The target is the regulatory protein RecX from Deferribacter.

Target sequence: MKKRSSTPEKYIFNLLAKKDYTKYELTQKLKNKFGINTEEINNILQRLEELQLIDDNRFKYRFILNKLLNGDGPYLIQQKLQQKGISVELNDIEDIAIKEGISLEKNAKNLILKKTSLINETDRLKLKKKTF

Starting binder, the first baseline: MRTREGNTVYLESEDGLSTLRARIERRERNGEPVYVVTARIRRRPPPRGRRITLPREMEFTTEAYSEEEAEDRLEEFEELHAIYYRRVREELQ

The predicted pose of the binder on its target:
Amino acid sequence: MKKRSSTPEKYIFNLLAKKDYTKYELTQKLKNKFGINTEEINNILQRLEELQLIDDNRFKYRFILNKLLNGDGPYLIQQKLQQKGISVELNDIEDIAIKEGISLEKNAKNLILKKTSLINETDRLKLKKKTF
Amino acid sequence: MRTREGNTVYLESEDGLSTLRARIERRERNGEPVYVVTARIRRRPPPRGRRITLPREMEFTTEAYSEEEAEDRLEEFEELHAIYYRRVREELQ
């Protein structure tokens, strides 16, 4: 059986079969992998959007909720989304936390406590190694 | 499960949640072969009290101009089914 070249559609379909991506991420991947122009890229992505198989608004909401549940603060979430081509206001992230019943104060407190615990363990291990 | 009889491919997810049926039909246009590749992707209805926003069925038709290109279109439809299956499963959690 002859090995066939990957097409832009096949490449994108393979990626999306595994997880969600933003339009920006897919655009960058197509530009890097293939020499196709922006108009061709947009045509491919628009068809997938019409089929509801990519959706930046859905990606944004699910990403924010998942990161909030994992204890991330709004600023870090905003920076991560910006890297994925999604602009979001800090207020919008805070509003989602309120809507979903997630305490931003509790997340910040737990993160500080966790970092303090790790620092103390590191210092204890350094002292132990020094004495022998 | 994936099965193939001649130019028709049937694929069913392991849990039976969604299927693909795709077919290559050879036709002739102005004395030249043209391959019409069709696909139907379907899911089961959700359990009672649940909703899935993705359409219950999607149909596709495209043209290819060689057997190799037609086979490439079939493979792409199989991958499209994998995307659809993942999204449907995620909505059901």
């Amino acid at each position: 059986m002859k090995k066939r070249s990957s097409t832009p559609e096949k490449y994108i379909f393979n990626l999306l079969a595994k997880k969600d991506y933003t339009k920006y991420e897919l655009t960058q991947k197509l530009k890097n992998k293939f020499g196709i122009n922006t108009e061709e890229i947009n045509n491919i992505l628009q068809r997938l959007e019409e089929l509801q198989l990519i959706d930046d608004n859905r990606f944004k909401y699910r990403f924010i909720l998942n990161k909030l549940l994992n204890g991330d603060g709004p600023y870090l979430i905003q920076q991560k989304l910006q890297q994925k081509g999604i602009s979001v206001e800090l207020n919008d992230i805070e509003d989602i936390a309120i809507k979903e019943g997630i305490s931003l104060e509790k997340n910040a407190k737990n993160l500080i406590l966790k970092k303090t615990s790790l620092i103390n363990e590191t210092d204890r291990l350094k002292l132990k190694k020094k004495t022998f | 499960m994936r099965t193939r009889e001649g130019n028709t491919v049937y694929l069913e997810s392991e849990d039976g949640l969604s299927t693909l049926r795709a077919r290559i039909e050879r036709r002739e246009r102005n004395g030249e072969p043209v391959y019409v590749v069709t696909a139907r992707i379907r899911r089961r209805p959700p359990p009672r009290g649940r909703r899935i926003t993705l359409p219950r069925e999607m149909e596709f038709t495209t043209e290819a101009y060689s057997e190799e290109e037609a086979e490439d279109r079939l493979e792409e439809f199989e991958e499209l089914h994998a995307i659809y299956y993942r999204r449907v499963r995620e909505e059901l959690q």

Structures and effects alike are computed, not measured: each reported effect rests on how a structure prediction model scores the interface.

## Round 1: M58I

If M58I goes ahead, the baseline is predicted to be matched as a binder of the target, so the change is not carried forward. Met58 sits in the binder's fifth strand, where its side chain rests against the target's Leu51. Ile58 keeps that same contact. Both side chains are nonpolar and similar in bulk, which probably explains why the exchange makes so little difference.

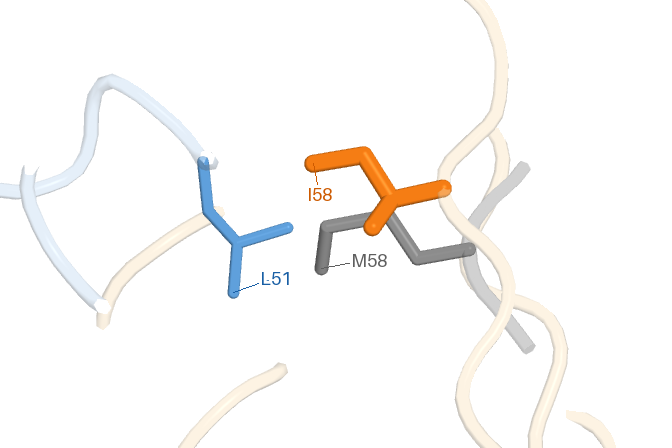
Close-up of M58I beside the target's Leu51, with the old side chain in gray, the new one in orange and the target's residues in blue. The close-ups each come from a single predicted structure, whose polar contacts are dashed; some don't hold up in repeat predictions, and the text doesn't count them.

## Round 2: E90Q

Predicted binding affinity following E90Q turns out higher, and the change becomes part of the baseline. Position 90 lies near the end of the binder's long helix. Glu90 forms salt bridges with the target's Arg58 and Arg62, but it also lies close to Asp20, another negative charge. Gln90 gives up the salt bridges, hydrogen-bonds to Asp20 and stays against Arg62. The likely reason for the gain is that a neutral side chain removes the repulsion from Asp20, and that this outweighs the lost ion pairs. Nearby, the binder's Arg87 moves from Arg58 towards Leu53.

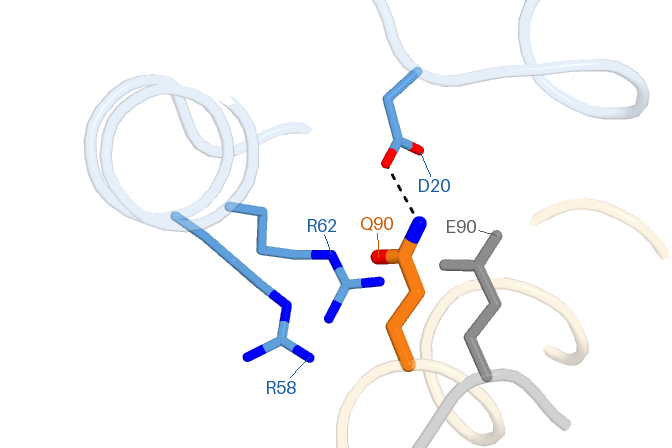
Close-up of E90Q with the target's Asp20, Arg58 and Arg62.

## Round 3: R86D

Here R86D is examined. Binding to the target is predicted to be diminished by it, and Arg86 stays. In the baseline this helix residue makes a salt bridge with the target's Asp20, lies along Lys18 and Lys19, and hydrogen-bonds to the backbone of Leu16. Asp86 keeps none of this. The binder settles in a different pose, in which Asp86 meets Gly73, Pro74 and Tyr75 and hydrogen-bonds to the backbone of Tyr75 and Leu76. Reversing the charge probably makes the original site unfavorable, since an acidic side chain there would face Asp20.

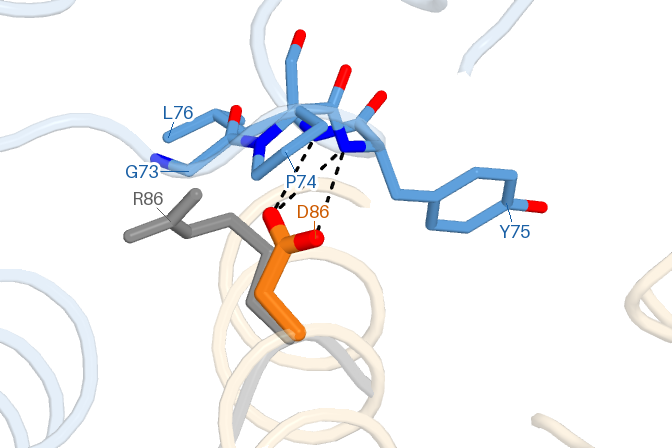
Close-up of R86D in the new pose, with the old binder laid onto it and the target's Gly73, Pro74, Tyr75 and Leu76 drawn.

## Round 4: E79I

It is E79I whose consequences are reported here: binding is predicted to improve, and the change joins E90Q in the baseline. Glu79 is a helix residue that lies against the target's Phe13, and Ile79 touches the same ring. A nonpolar side chain is probably a better partner for an aromatic ring than a charged one. The pose also shifts, however, so the contact at position 79 may not be the whole explanation. Leu80 moves from Phe13 to Leu51, Ile83 leaves Phe13, and the binder's Glu91 gains a salt bridge with the target's Arg58.

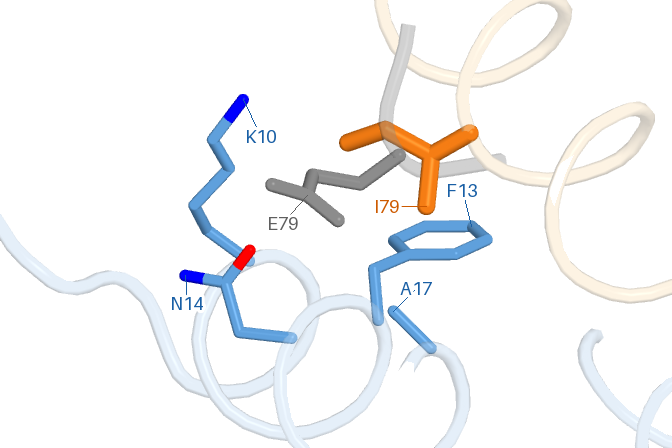
Close-up of E79I with the target's Lys10, Phe13, Asn14 and Ala17.

## Round 5: E91K

The E91K variant is predicted to associate with the target far less readily than the baseline, and Glu91 is kept. Near the end of the helix, Glu91 holds the target's Arg58 through a salt bridge. With Lys91 the model no longer places the binder with any confidence, so there are no new contacts to read. The plausible cause is charge: lysine cannot pair with Arg58 and would tend to repel it, in a region that also contains Arg62.

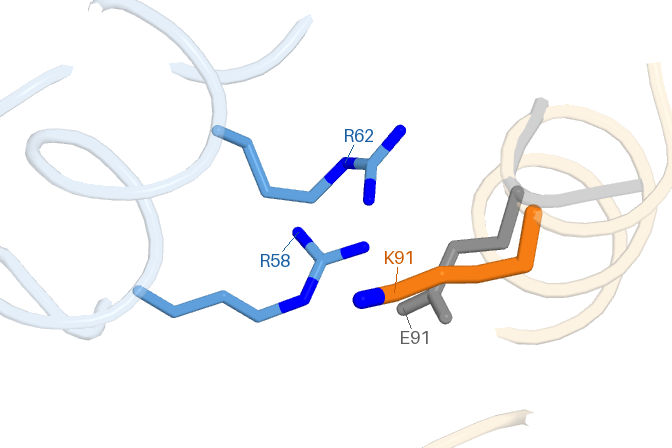
Close-up of E91K, laid onto the baseline's pose, with the target's Arg58 and Arg62.

## Round 6: E76F

If E76F goes ahead, the baseline is predicted to remain the better binder of the target, so Glu76 stays. This helix residue touches the target's Phe13 and forms a salt bridge with Arg47. Phe76 still meets Phe13 and adds Glu9, but the ion pair is gone. Losing that charge pairing is the likeliest reason for the decline. Some neighboring contacts are gained, including Ile79 with Asn14 and Ile83 with Phe13, while Arg87 loses its salt bridge with Asp20.

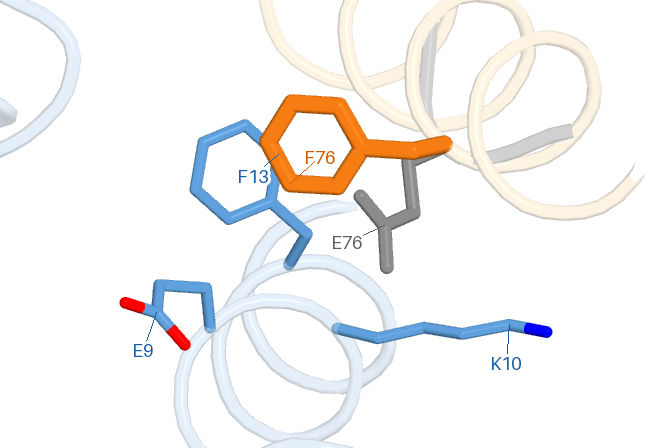
Close-up of E76F, with the old binder laid onto the new pose and the target's Glu9, Lys10 and Phe13 drawn.

## Round 7: R87S

Predicted binding affinity following R87S turns out much lower, and Arg87 remains. In the baseline this helix residue does several jobs at once: it forms a salt bridge with the target's Asp20, hydrogen-bonds to the backbone of Gln52 and Leu53, and lies against Leu53 and Arg58, despite sharing its positive charge with the latter. For Ser87 the model finds no placement it can trust. Serine is probably too short, and lacks the charge, to replace what arginine does here.

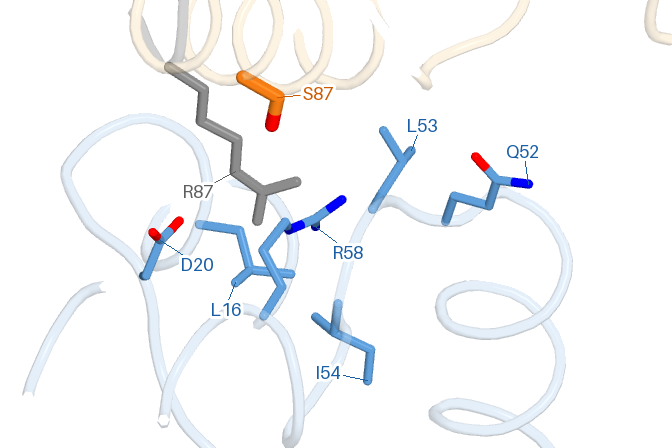
Close-up of R87S with the target's Leu16, Asp20, Gln52, Leu53, Ile54 and Arg58.

## Round 8: R87N

Here R87N is examined. Binding to the target is predicted to be diminished by it, though less severely than by serine at the same position, and Arg87 again stays. Asn87 retains a single hydrogen bond, to the target's Arg58, in place of arginine's salt bridge, backbone hydrogen bonds and broader contact. Asparagine is polar but short and uncharged, which probably accounts for the loss. The binder's Glu91 also gives up its salt bridge with Arg58, while Leu54, Met58 and Ile79 pick up contacts with Gln52, Leu51 and Lys10.

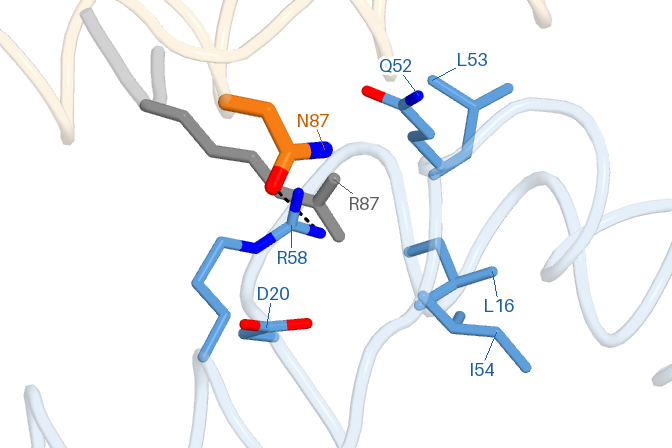
Close-up of R87N with the target's Leu16, Asp20, Gln52, Leu53, Ile54 and Arg58.

## Round 9: F60Y

It is F60Y whose consequences are reported here: binding is predicted to hold at the same level, and the baseline is left as it is. Phe60, in the fifth strand, lies against the target's Leu51. Tyr60 does the same and adds a hydrogen bond to the backbone of Leu51. The aromatic ring is preserved, which fits the steady result, but the contacts do not show why the extra hydrogen bond brings no benefit.

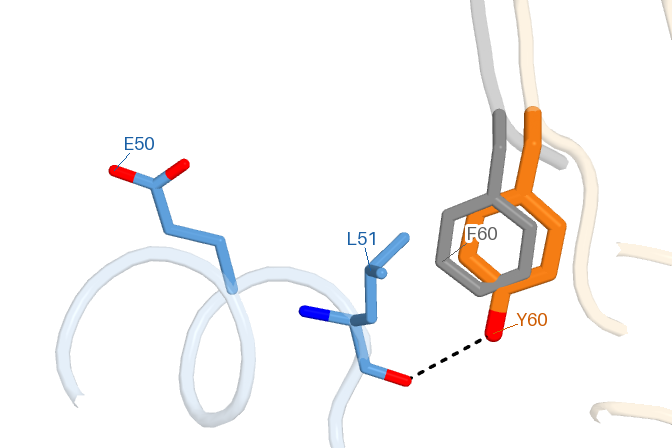
Close-up of F60Y with the target's Glu50 and Leu51.

## Round 10: I83T

The I83T variant is predicted to associate with the target about as readily as the baseline, so Ile83 is retained. The residue sits in the middle of the helix's contact surface, against the target's Leu16, Ala17 and Leu53. Thr83 keeps Leu16 and Leu53 and hydrogen-bonds to the backbone of Phe13 and Ala17. These new hydrogen bonds may make up for the nonpolar surface that is lost. Around it, Leu80 lets go of Leu51 and Leu53, while Ile79 and Glu76 reach Lys10.

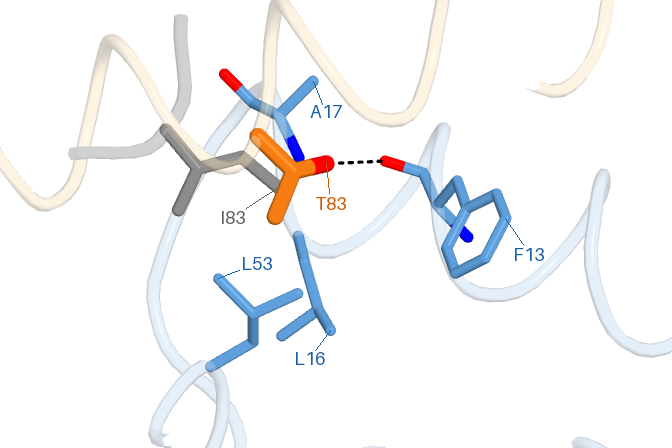
Close-up of I83T with the target's Phe13, Leu16, Ala17 and Leu53.

## Round 11: I83W

If I83W goes ahead, the baseline is predicted to remain by far the better binder of the target, and Ile83 stays once more. The isoleucine touches Leu16, Ala17 and Leu53 of the target. With Trp83 the model gives no reliable placement, so no replacement contacts can be described. Tryptophan is nonpolar enough for these neighbors, so its size is the more likely problem: the space beside them may not admit so large a side chain.

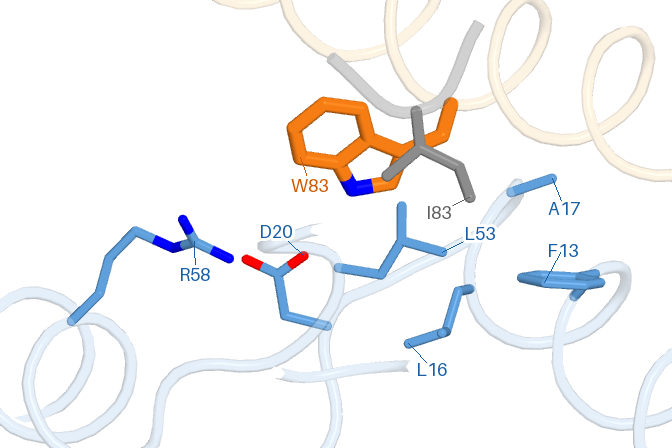
Close-up of I83W with the target's Phe13, Leu16, Ala17, Asp20, Leu53 and Arg58.

## Round 12: E91S

Predicted binding affinity following E91S turns out much lower, and Glu91 is kept. The salt bridge between Glu91 and the target's Arg58 disappears, and Ser91 has only marginal contact with that arginine. As with lysine at this position, the acidic charge is missing, which is the probable reason for the loss. Gains elsewhere, such as Ile83 meeting Phe13 and Arg86 reaching Ala17, do not rescue the prediction.

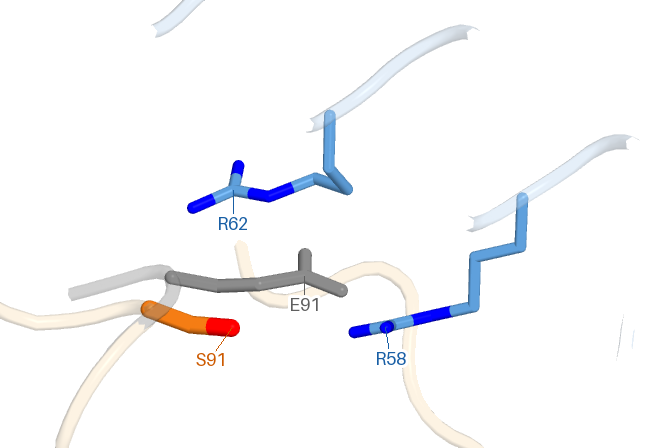
Close-up of E91S with the target's Arg58 and Arg62.

## Round 13: E68S

Here E68S is examined. Binding to the target is predicted to be unaffected by it, and the baseline does not change. Position 68 is at the start of the long helix, and in the current baseline Glu68 has no lasting contact with the target. Neither does Ser68. With little at stake at this position, a neutral result is unsurprising. The small differences lie elsewhere: Arg86 gains contact with Ala17, and Leu80 loses Leu53.

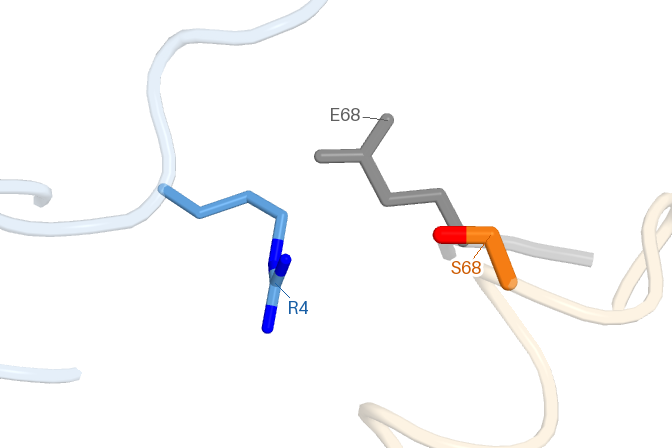
Close-up of E68S with the target's Arg4.

## Round 14: I83V

It is I83V whose consequences are reported here: binding is predicted to improve by a large margin, and the change is carried forward with E90Q and E79I. Val83 keeps Ile83's contacts with the target's Leu16, Ala17 and Leu53 and adds Phe13. Valine is slightly smaller but just as nonpolar, and may simply fit better among these residues. Leu54, Met58 and Glu68 also regain Gln52, Leu51 and Arg4, while Leu80 loses Leu51 and Leu53. The contacts alone do not fully explain so large an effect.

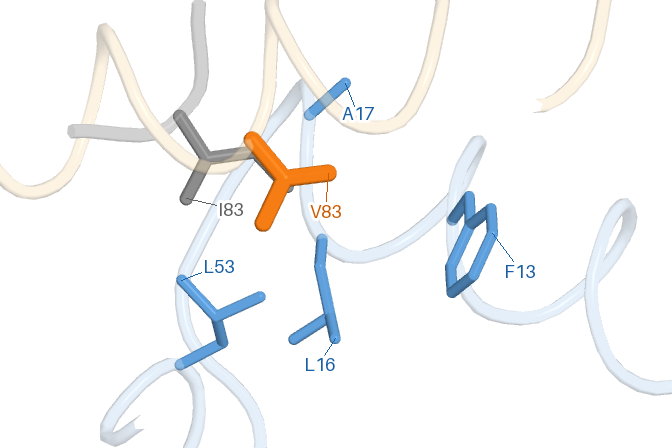
Close-up of I83V with the target's Phe13, Leu16, Ala17 and Leu53.

## Round 15: E69V

The E69V variant is predicted to associate with the target about as readily as the baseline, and Glu69 stays. This residue, near the start of the helix, has only a fleeting contact with the target's Arg4, and Val69 has none that lasts. Glu68 loses its contact with Arg4 as well. So little contact at position 69 probably means that little depends on its side chain.

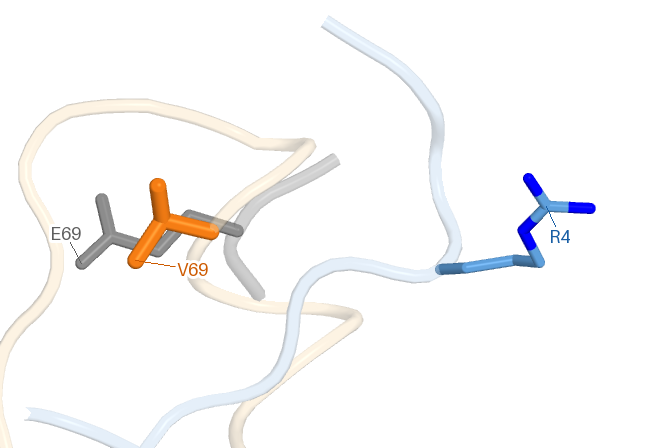
Close-up of E69V with the target's Arg4.

## Round 16: E69P

If E69P goes ahead, the baseline is predicted to be matched as a binder of the target, and Glu69 is again retained. Pro69, like valine, loses the slight contact with Arg4. Proline is generally a poor helix residue, yet no cost appears in this prediction. The neutral result again suggests that the side chain here matters little to the interface.

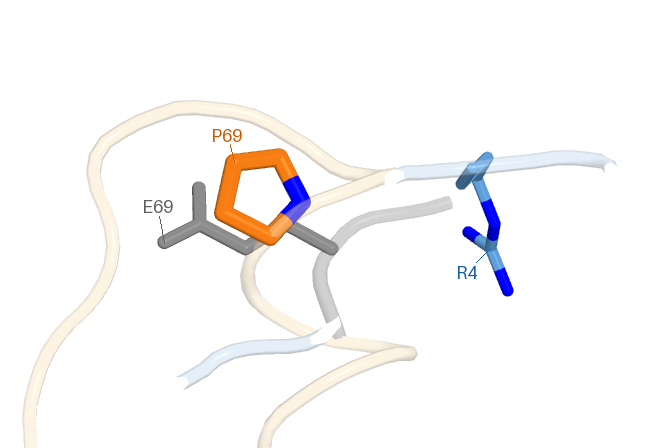
Close-up of E69P with the target's Arg4.

## Round 17: E68F

Predicted binding affinity following E68F turns out unchanged, and Glu68 is kept. In this baseline Glu68 touches the target's Arg4 and forms a salt bridge with it. Phe68 gives that up and rests on Ser5 instead. Meanwhile the binder's Asp72 forms a salt bridge with Lys10, and Glu75 gains contact with the same lysine. These new interactions with a basic residue may offset the lost one.

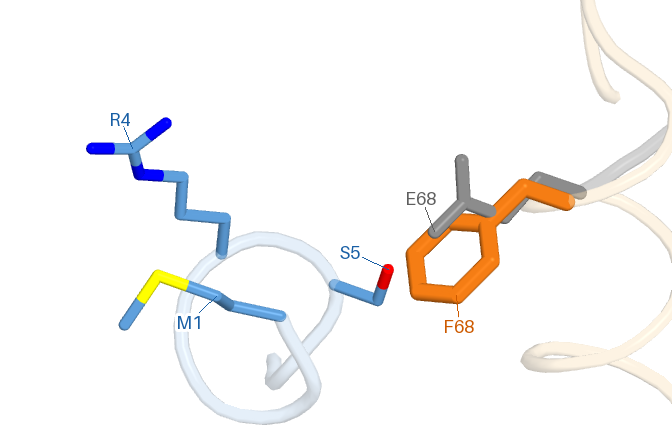
Close-up of E68F with the target's Met1, Arg4 and Ser5.

## The final design

The best design overall is the baseline that emerges from round 14. It carries E79I, I83V and E90Q, and is predicted to bind far better than the starting binder.

Final binder sequence: MRTREGNTVYLESEDGLSTLRARIERRERNGEPVYVVTARIRRRPPPRGRRITLPREMEFTTEAYSEEEAEDRLEEFEILHAVYYRRVRQELQ

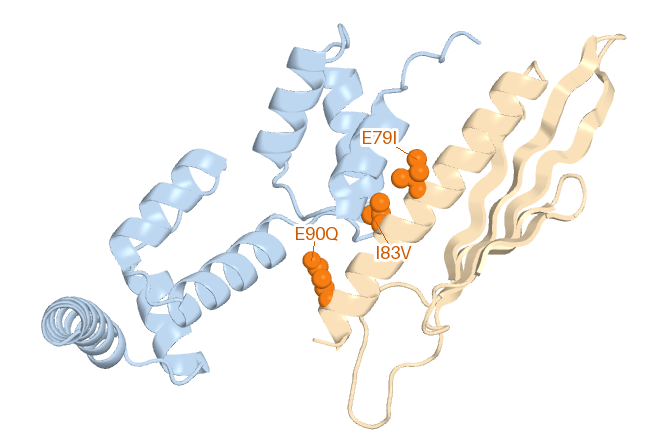
The whole final complex, with the target in pale blue, the binder in pale orange and the side chains that differ from the start as orange spheres.

## What this target wants from a binder

The predictions favor a long helix with a nonpolar center and charged residues chosen to match their neighbors. At the center, position 83 meets the target's Phe13, Leu16, Ala17 and Leu53. A compact nonpolar side chain does best there: valine is favored over isoleucine, threonine only equals isoleucine, and tryptophan is strongly disfavored. Isoleucine at position 79 suits Phe13 better than glutamate does, although the accompanying shift in pose leaves some doubt about the cause.

Arginine is favored at positions 86 and 87, where it can reach Asp20 and nearby backbone. Aspartate at 86 and short polar residues at 87 are best avoided. Position 90, between Asp20 and the basic Arg58 and Arg62, favors neutral glutamine over glutamate. Glutamate is preferred at 76, at least over phenylalanine. It is also preferred at 91, where both lysine and serine are costly, although the final complex shows no lasting contact from Glu91, so its role is less certain.

Other positions are more forgiving. Against Leu51, methionine and isoleucine are equivalent at 58, as are phenylalanine and tyrosine at 60. Positions 68 and 69, near Arg4, tolerate every change tried. The predictions therefore favor concentrating effort on the helix from 76 to 91, matching charge to the target's Asp20 and Arg58 and avoiding excess bulk at 83.